# Side-chain chemistry at a nanobody interface with a Sulfobacillus nucleotidyltransferase

A surface that mixes exposed strand backbone, hydrophobic side chains and charged groups asks a binder to supply hydrogen bonds, nonpolar cover and complementary charge in a single orientation. Here that surface belongs to a nucleotidyltransferase domain-containing protein from Sulfobacillus thermosulfidooxidans, and the binder is a nanobody. All structures and binding outcomes are computed, not measured.

Target sequence: MDRSAILHDYIQKMVAVGHPEAIVVFGSEANHTANDESDFDFLVIEQNADPPRQRAIKYQMALRPRIIASDILVRTPEELQQAVAEGNPVMREILQKGRWVYGESSTFTTS

Starting nanobody: DVQLVESGGGLVQPGGSLRLSCAASESEESRYVSAWYRQGPGEQRELVAVIMRNVIIFYADSVKGRFTISRDNAKNMVYLLMSNLRPEDTAVYYCNRGEFGPWGQGTQVTVSS

Co-folded model of the target and the binder:
């Protein structure tokens, strides 16, 4: 199966179960070192009141059954902004070298 | 479908300024992320700047302090104000709303004496 097609499918599944404002793909998929055995690494940015460790559960469940193993990190817009302001080196790497694959384009009101 | 159209490119001398615009074809409520990319001759596409909501998230180190991303939600516009331009800024500049979302056609910026 095409890794790009699976990536698109996983993004659609995550958008269906959460309210991501943006999704960034990082790690080997973003830096041209991925092979057929490589995981996907996702940073999901969403407004979320849950404790950090619980935020990813819905996304992990949405990607079952997995074809490609996926690591999912979830941050709020405010947490992202603070990490940028503090010069957090891990977040800087993700934002600088990651692929910004999804951005929210709608309001909550749909009819 | 939303369509994005870049404009404002052109030929400019080193040290000059340009403002690029990214216009959306339809009303664009709640677009939370917008990005500018550039691709120079024979180069890979480079992320230049990202804005999310009205907060600037990222500038490439090569443009920090010289370029400013901004948005005007009432006009469905995203801007890239480029100042103190250098020959290495020569590229086609693109805007988008996430790589899997809509892209513009690009606008050429050429910095040459």
């Amino acid at each position: 199966m095409d890794r790009s097609a699976i990536l698109h499918d996983y993004i659609q599944k995550m958008v269906a179960v959460g309210h991501p404002e943006a999704i960034v793909v990082f790690g080997s998929e973003a830096n041209h070192t991925a092979n057929d055995e490589s995981d996907f690494d996702f940073l999901v940015i969403e407004q979320n009141a849950d404790p950090p460790r619980q935020r990813a559960i819905k996304y992990q469940m949405a990607l079952r059954p997995r074809i490609i193993a996926s690591d999912i990190l979830v941050r709020t817009p405010e947490e992202l902004q603070q990490a940028v302001a503090e010069g957090n080196p891990v977040m800087r790497e993700i934002l600088q070298k990651g692929r910004w694959v999804y951005g929210e384009s709608s309001t909550f009101t749909t009819s | 479908d939303v369509q994005l159209v870049e404009s404002g490119g052109g030929l400019v001398q080193p040290g000059g300024s340009l403002r690029l615009s990214c216009a959306a074809s339809e009303s664009e409520e709640s677009r939370y992320v917008s990005a500018w990319y550039r691709q120079g001759p024979g180069e890979q596409r480079e992320l230049v700047a990202v804005i999310m909501r009205n907060v600037i998230i990222f500038y490439a180190d090569s443009v920090k302090g010289r370029f400013t991303i901004s948005r005007d939600n009432a006009k469905n516009m995203v801007y890239l104000l480029m100042s103190n331009l250098r020959p290495e800024d020569t590229a086609v500049y693109y805007c988008n709303r996430g790589e899997f979302g809509p892209w513009g056609q690009g606008t050429q910026v050429t910095v040459s004496s």

Numbering is sequential along each chain, without an antibody scheme. Target residues are labelled as such, and all others belong to the nanobody.

At the start, CDR3 pairs with the backbone of target W100 and V101, CDR2 lies against target P77, L80 and Q81, and CDR1 reaches target A22 and E104. Each trial is compared with the parent sequence, the best design so far, which changes only where stated.

## Trial 1: E29A, I57R, E99Q

Together, E29A, I57R and E99Q underperform in silico. In CDR3, the neutral Q99 loses the salt bridge to target R99 and the backbone hydrogen bonds to target W100 and V101. In CDR2, R57 gives up isoleucine's nonpolar contact with target L80 and W100, and the nanobody repositions. Either loss could matter, whereas E29 had little contact to lose.

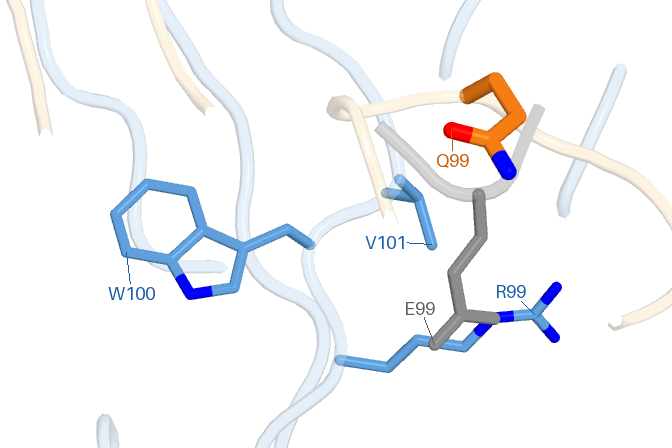
E99Q beside target R99, W100 and V101, with the old side chain gray, the new one orange and target residues blue. Dashes in these pictures mark polar contacts in a single prediction; the description keeps to bonds found in a majority of the models.

## Trial 2: Y32L, G98E, F100L

Y32L, G98E and F100L are predicted to impair binding severely. The complex cannot be modelled reliably, so the new contacts are unknown. The set removes aromatic rings from beside target E104 and the target helix bearing L7, H8 and I11, and adds charge near the target strand.

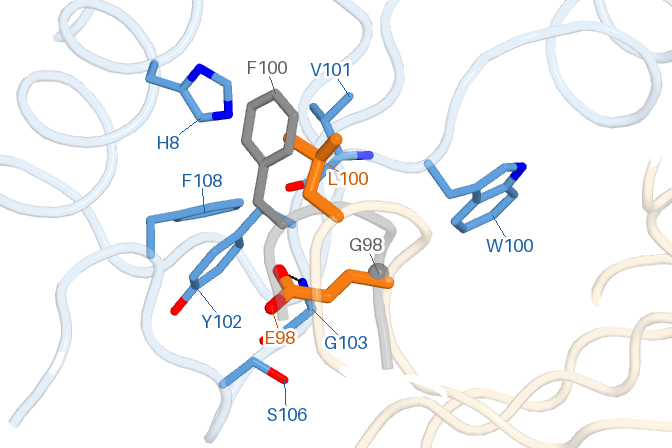
F100L and G98E with target H8, W100 to G103, S106 and F108.

## Trial 3: R97E

R97E, a charge reversal in CDR3, is expected to hurt greatly. Both side chains leave the residue only grazing target G103, so direct contacts do not explain the result. Elsewhere, I57 and E99 lose contact with target W100, suggesting an indirect effect on how the loops sit.

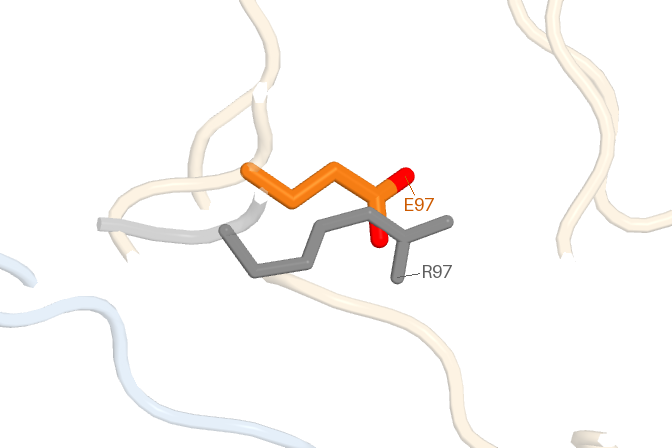
R97E, with no target residue close enough to draw.

## Trial 4: G98Y

G98Y underperforms by a wide margin in silico. Glycine skims the target strand from W100 to G103, while tyrosine presses against target V101, Y102 and G103. That added contact comes as I57 and E99 disengage from target W100, so the ring may wedge the surfaces apart.

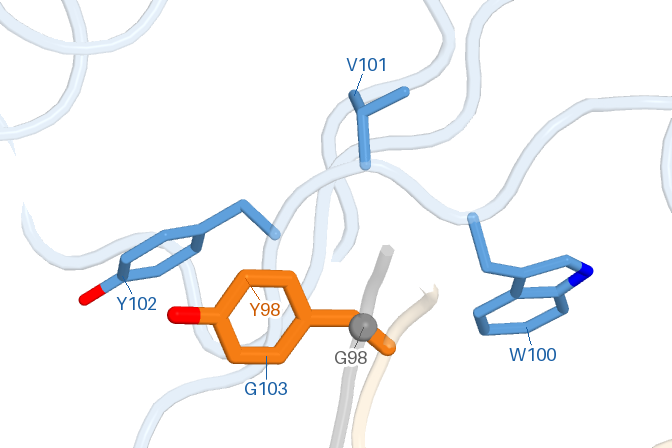
G98Y against target W100, V101, Y102 and G103.

## Trial 5: R53L, V55Y, G98A

Predicted binding falls sharply with R53L, V55Y and G98A. In CDR2, leucine cannot keep the salt bridges from R53 to target E21 and E78, although Y55 hydrogen-bonds to the latter. A98 touches target Y102, while E99 loses its backbone bond to target V101. Lost charge pairing and crowding at the strand are both plausible causes.

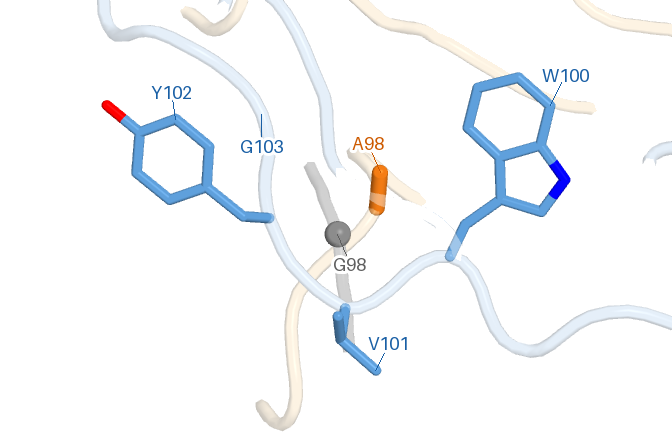
G98A beside target W100 to G103.

## Trial 6: Y32R, V33W, M52V

The combination of Y32R, V33W and M52V is expected to hurt. R32 keeps contact with target E104 but forms no salt bridge. W33 extends valine's contacts to target Y102, while the shorter V52 trades target I45 for target E21. I57 and E99 also leave target W100, and no single substitution can be blamed.

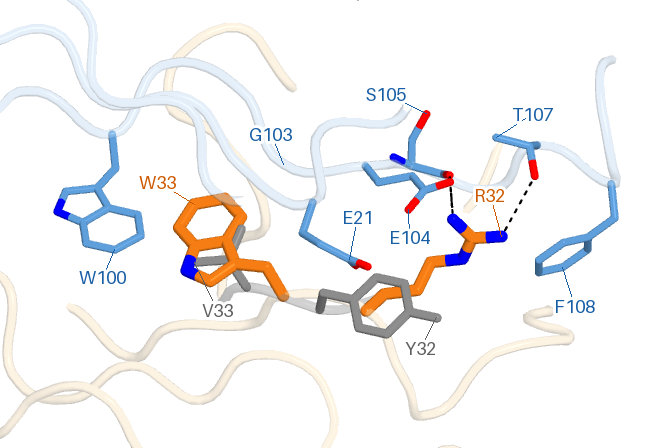
V33W and Y32R near target E21, W100, G103 and E104.

## Trial 7: V55H

V55H leaves predicted binding about the same. Valine rests against target Q81, and histidine only brushes it. With neighboring contacts both gained and lost, this polar edge of the site appears not to depend on valine.

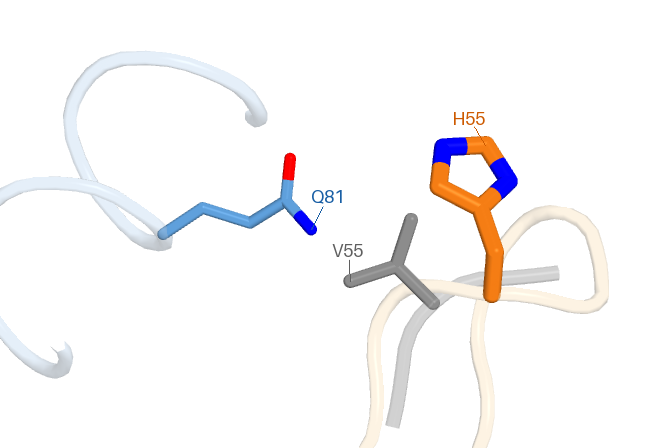
V55H next to target Q81.

## Trial 8: E29P

E29P performs on a par with the parent sequence in silico. The faint contact between E29 and target S106 disappears, and R31 settles against target E21. This CDR1 position seems to need neither its charge nor a flexible backbone.

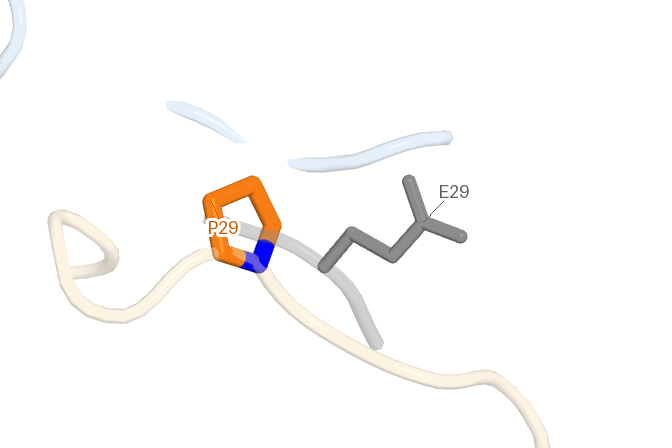
E29P, with the old binder overlaid on the new pose and no target residue close enough to draw.

## Trial 9: E29Q, S30N, F100L

A large impairment is predicted for E29Q, S30N and F100L. Q29 makes no lasting contact, while N30 gains a backbone bond to target S105 and touches target F108. L100 still meets target V101, but loses both the backbone bond to it and phenylalanine's reach to target L7, H8 and I11. The CDR3 losses probably outweigh the CDR1 gains.

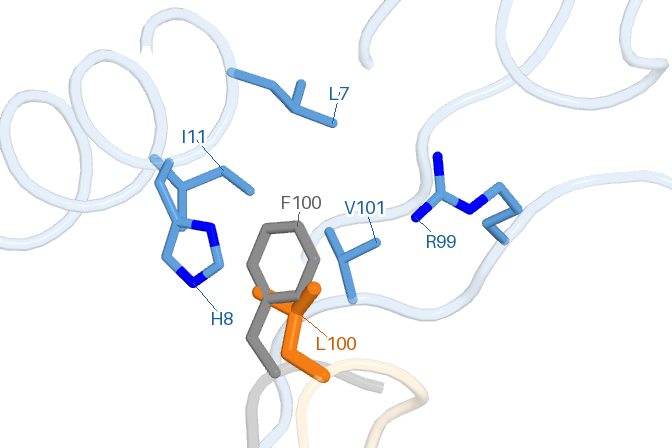
F100L with target L7, H8, I11, R99 and V101.

## Trial 10: G98P

G98P is expected to hurt badly. Proline loses glycine's light contact with the target strand, and the neighboring E99 no longer hydrogen-bonds to target V101. Proline's ring restricts the backbone, which may prevent the conformation needed for pairing.

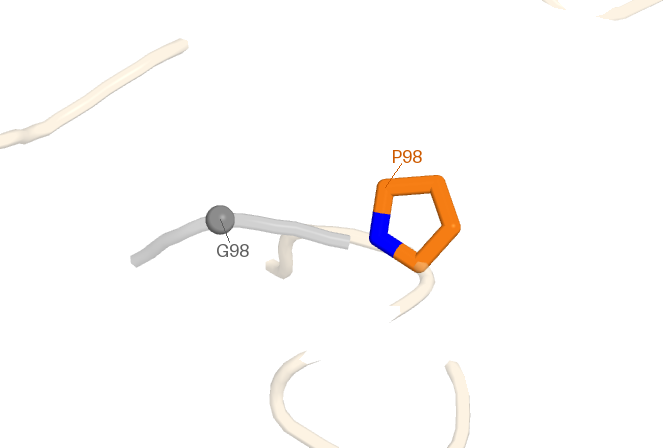
G98P, with the old binder overlaid on the new pose and no target residue close enough to draw.

## Trial 11: E99M

In silico, E99M underperforms heavily. Methionine offers similar length without charge, and makes only glancing contact with target W100 and G103. The salt bridge to target R99 and the backbone bonds vanish together, as with Q99, suggesting that the charge pair helps hold the strands in register.

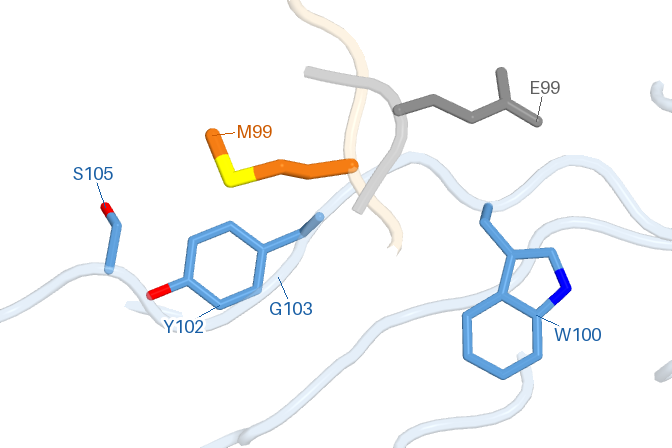
E99M near target W100, Y102, G103 and S105, with the old binder overlaid on the new pose.

## Trial 12: Y32N, I57R, G98I

Y32N, I57R and G98I are predicted to impair binding substantially. The nanobody moves, leaving N32 only loosely near target E104 and R57 without a stable partner. I98 lies against target V101 and Y102, but E99 loses its nonpolar contact with target W100. This fits crowding at position 98, though the other substitutions may contribute.

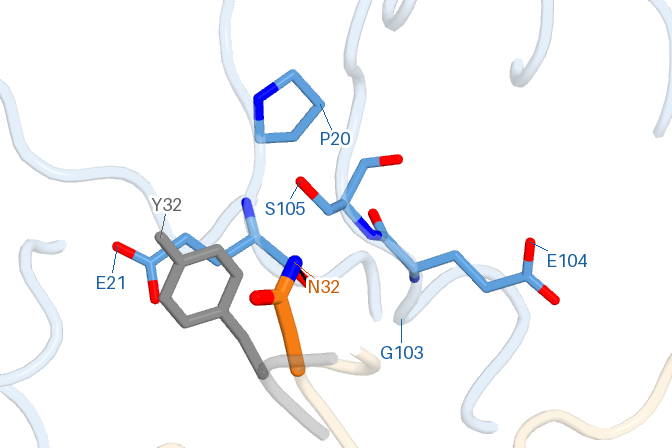
Y32N near target P20, E21, G103, E104 and S105.

## Trial 13: S30M, R53Y, E99Y

With S30M, R53Y and E99Y, the design underperforms drastically in silico. No trustworthy arrangement of the complex emerges. S30 had no regular partner, but the tyrosines replace side chains that formed salt bridges to target E21, E78 and R99, which is a likely cost.

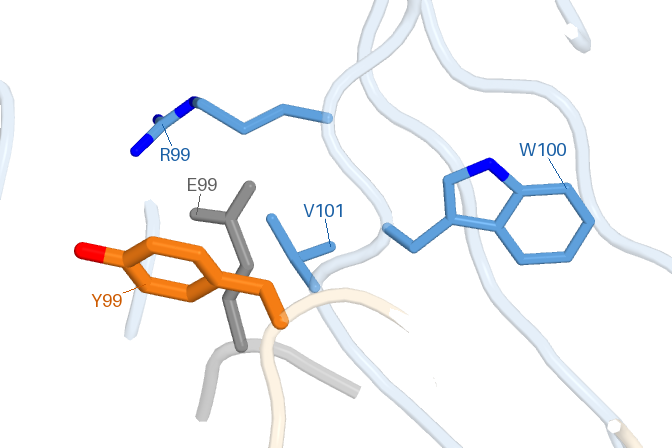
E99Y beside target R99, W100 and V101.

## Trial 14: V33F

V33F is predicted to improve binding and enters the parent sequence. Phenylalanine in CDR1 meets the same target residues as valine, A22, W100 and G103, and may fill the space between them more fully. Framework L47 now reaches target W100, I56 gains a hydrogen bond to target Q81, and I57 moves from target W100 to target P77.

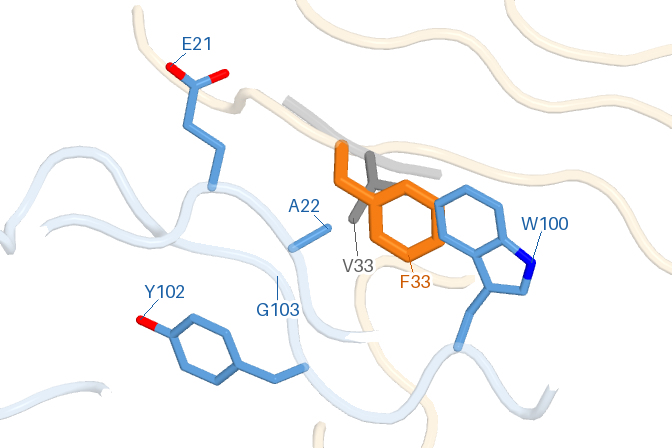
V33F with target E21, A22, W100, Y102 and G103.

## Trial 15: M52F, R53Q, R97S

M52F, R53Q and R97S together are expected to hurt considerably. F52 keeps methionine's partners and adds target L80. Q53 exchanges the salt bridge to target E21 for a hydrogen bond to target Q81, and S97 preserves the backbone bond that R97 now makes to target G103. Removing both positive charges near an acidic surface may be responsible, but this is not isolated.

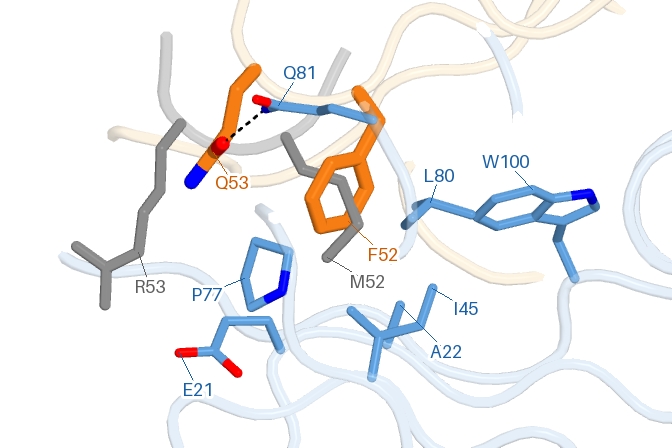
M52F and R53Q among target E21, A22, I45, P77, L80, Q81 and W100.

## Trial 16: F33L, I57L, F58Y

F33L, I57L and F58Y outperform the parent sequence in silico, and all are carried forward. L33 releases target A22 but keeps target W100 and G103. L57 spans target L80 and W100, a nonpolar pair suited to leucine, while Y58 keeps target Q96 and leaves target R92. The nanobody reseats, with E26 hydrogen-bonding to target S106 and Y32 reaching target S105. The credit belongs to the set.

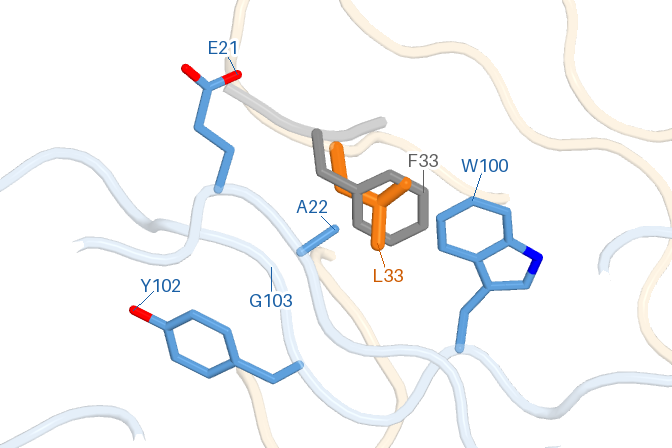
F33L with target E21, A22, W100, Y102 and G103.

## Trial 17: F100I

F100I is predicted to impair binding markedly. Isoleucine retains target I11 and V101 but misses target L7 and H8, and the backbone bond to target V101 breaks. As the nanobody reorients, R31 loses its salt bridge to target E104. Hydrophobicity alone appears insufficient here.

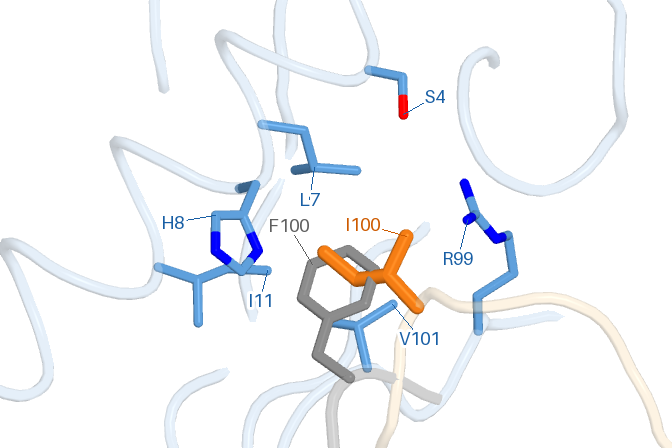
F100I with target S4, L7, H8, I11, R99 and V101.

## Trial 18: F100L

F100L alone also underperforms severely in silico. Leucine touches only target V101, without the backbone bond, and the binding orientation changes. This isolates a substitution from trials 2 and 9, and suggests that phenylalanine's long, flat ring is what bridges the target's strand and helix.

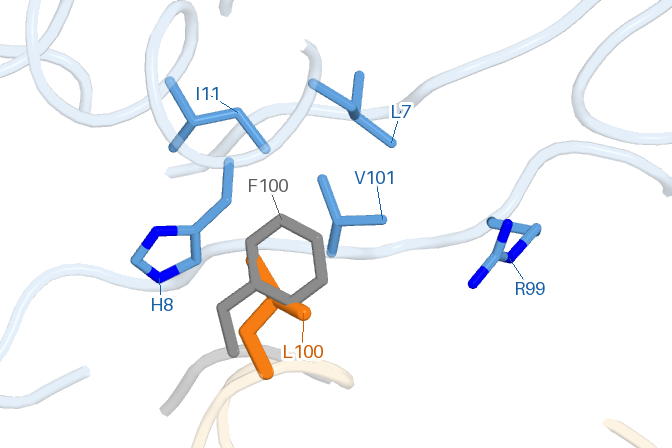
F100L near target L7, H8, I11, R99 and V101.

## Trial 19: R97Y

R97Y is expected to hurt a great deal. The backbone bond to target G103 disappears, the nanobody is displaced, and CDR1 loses links to target E104, S105 and S106. Since R97 bonds through its backbone, its side chain probably acts indirectly, through charge or loop shape.

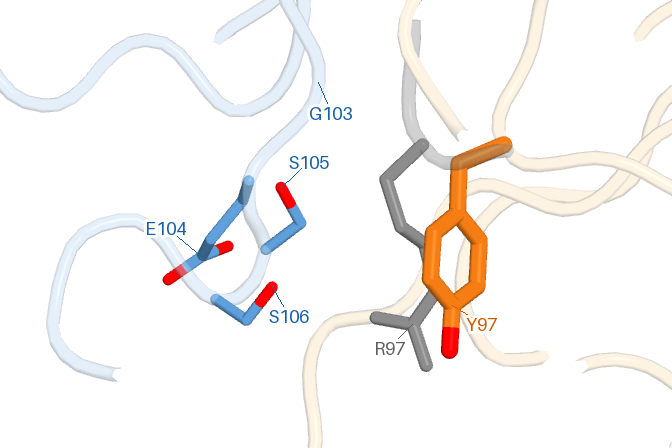
R97Y near target G103, E104, S105 and S106.

## What the target wants from a binder

The best design comes from trial 16. It carries V33L, I57L and F58Y relative to the start, and has a confidently modelled interface and better predicted binding.

Final nanobody: DVQLVESGGGLVQPGGSLRLSCAASESEESRYLSAWYRQGPGEQRELVAVIMRNVILYYADSVKGRFTISRDNAKNMVYLLMSNLRPEDTAVYYCNRGEFGPWGQGTQVTVSS

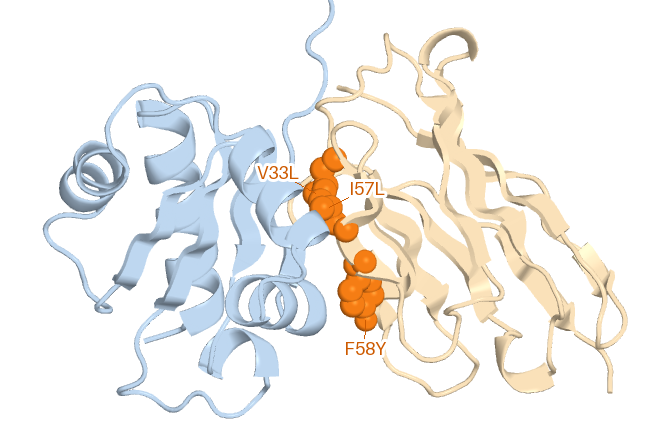
The final complex, with the target pale blue, the binder pale orange and side chains that differ from the start as orange spheres.

The predictions favor keeping CDR3 positions 97 to 100 intact along the target strand. That means arginine at 97, glycine at 98, an acidic side chain at 99 facing target R99, and phenylalanine at 100 reaching target L7, H8 and I11.

Around this core, they favor nonpolar cover for target W100, with leucine or phenylalanine at 33, V50, and leucine at 57. Tyrosine at 58 suits target Q96, although it and the leucines were tested only together. R53 and R31 supply positive charge opposite target E21 and E104, while positions 29 and 55 tolerate the single substitutions tried.

The predictions disfavor bulk or proline at 98, neutral residues at 99, aliphatic residues at 100 and replacement of R97. Arginine at 57 and loss of R53 also look unfavorable, though only on evidence from combinations. Extra contacts are not expected to help when they disturb the strand pairing.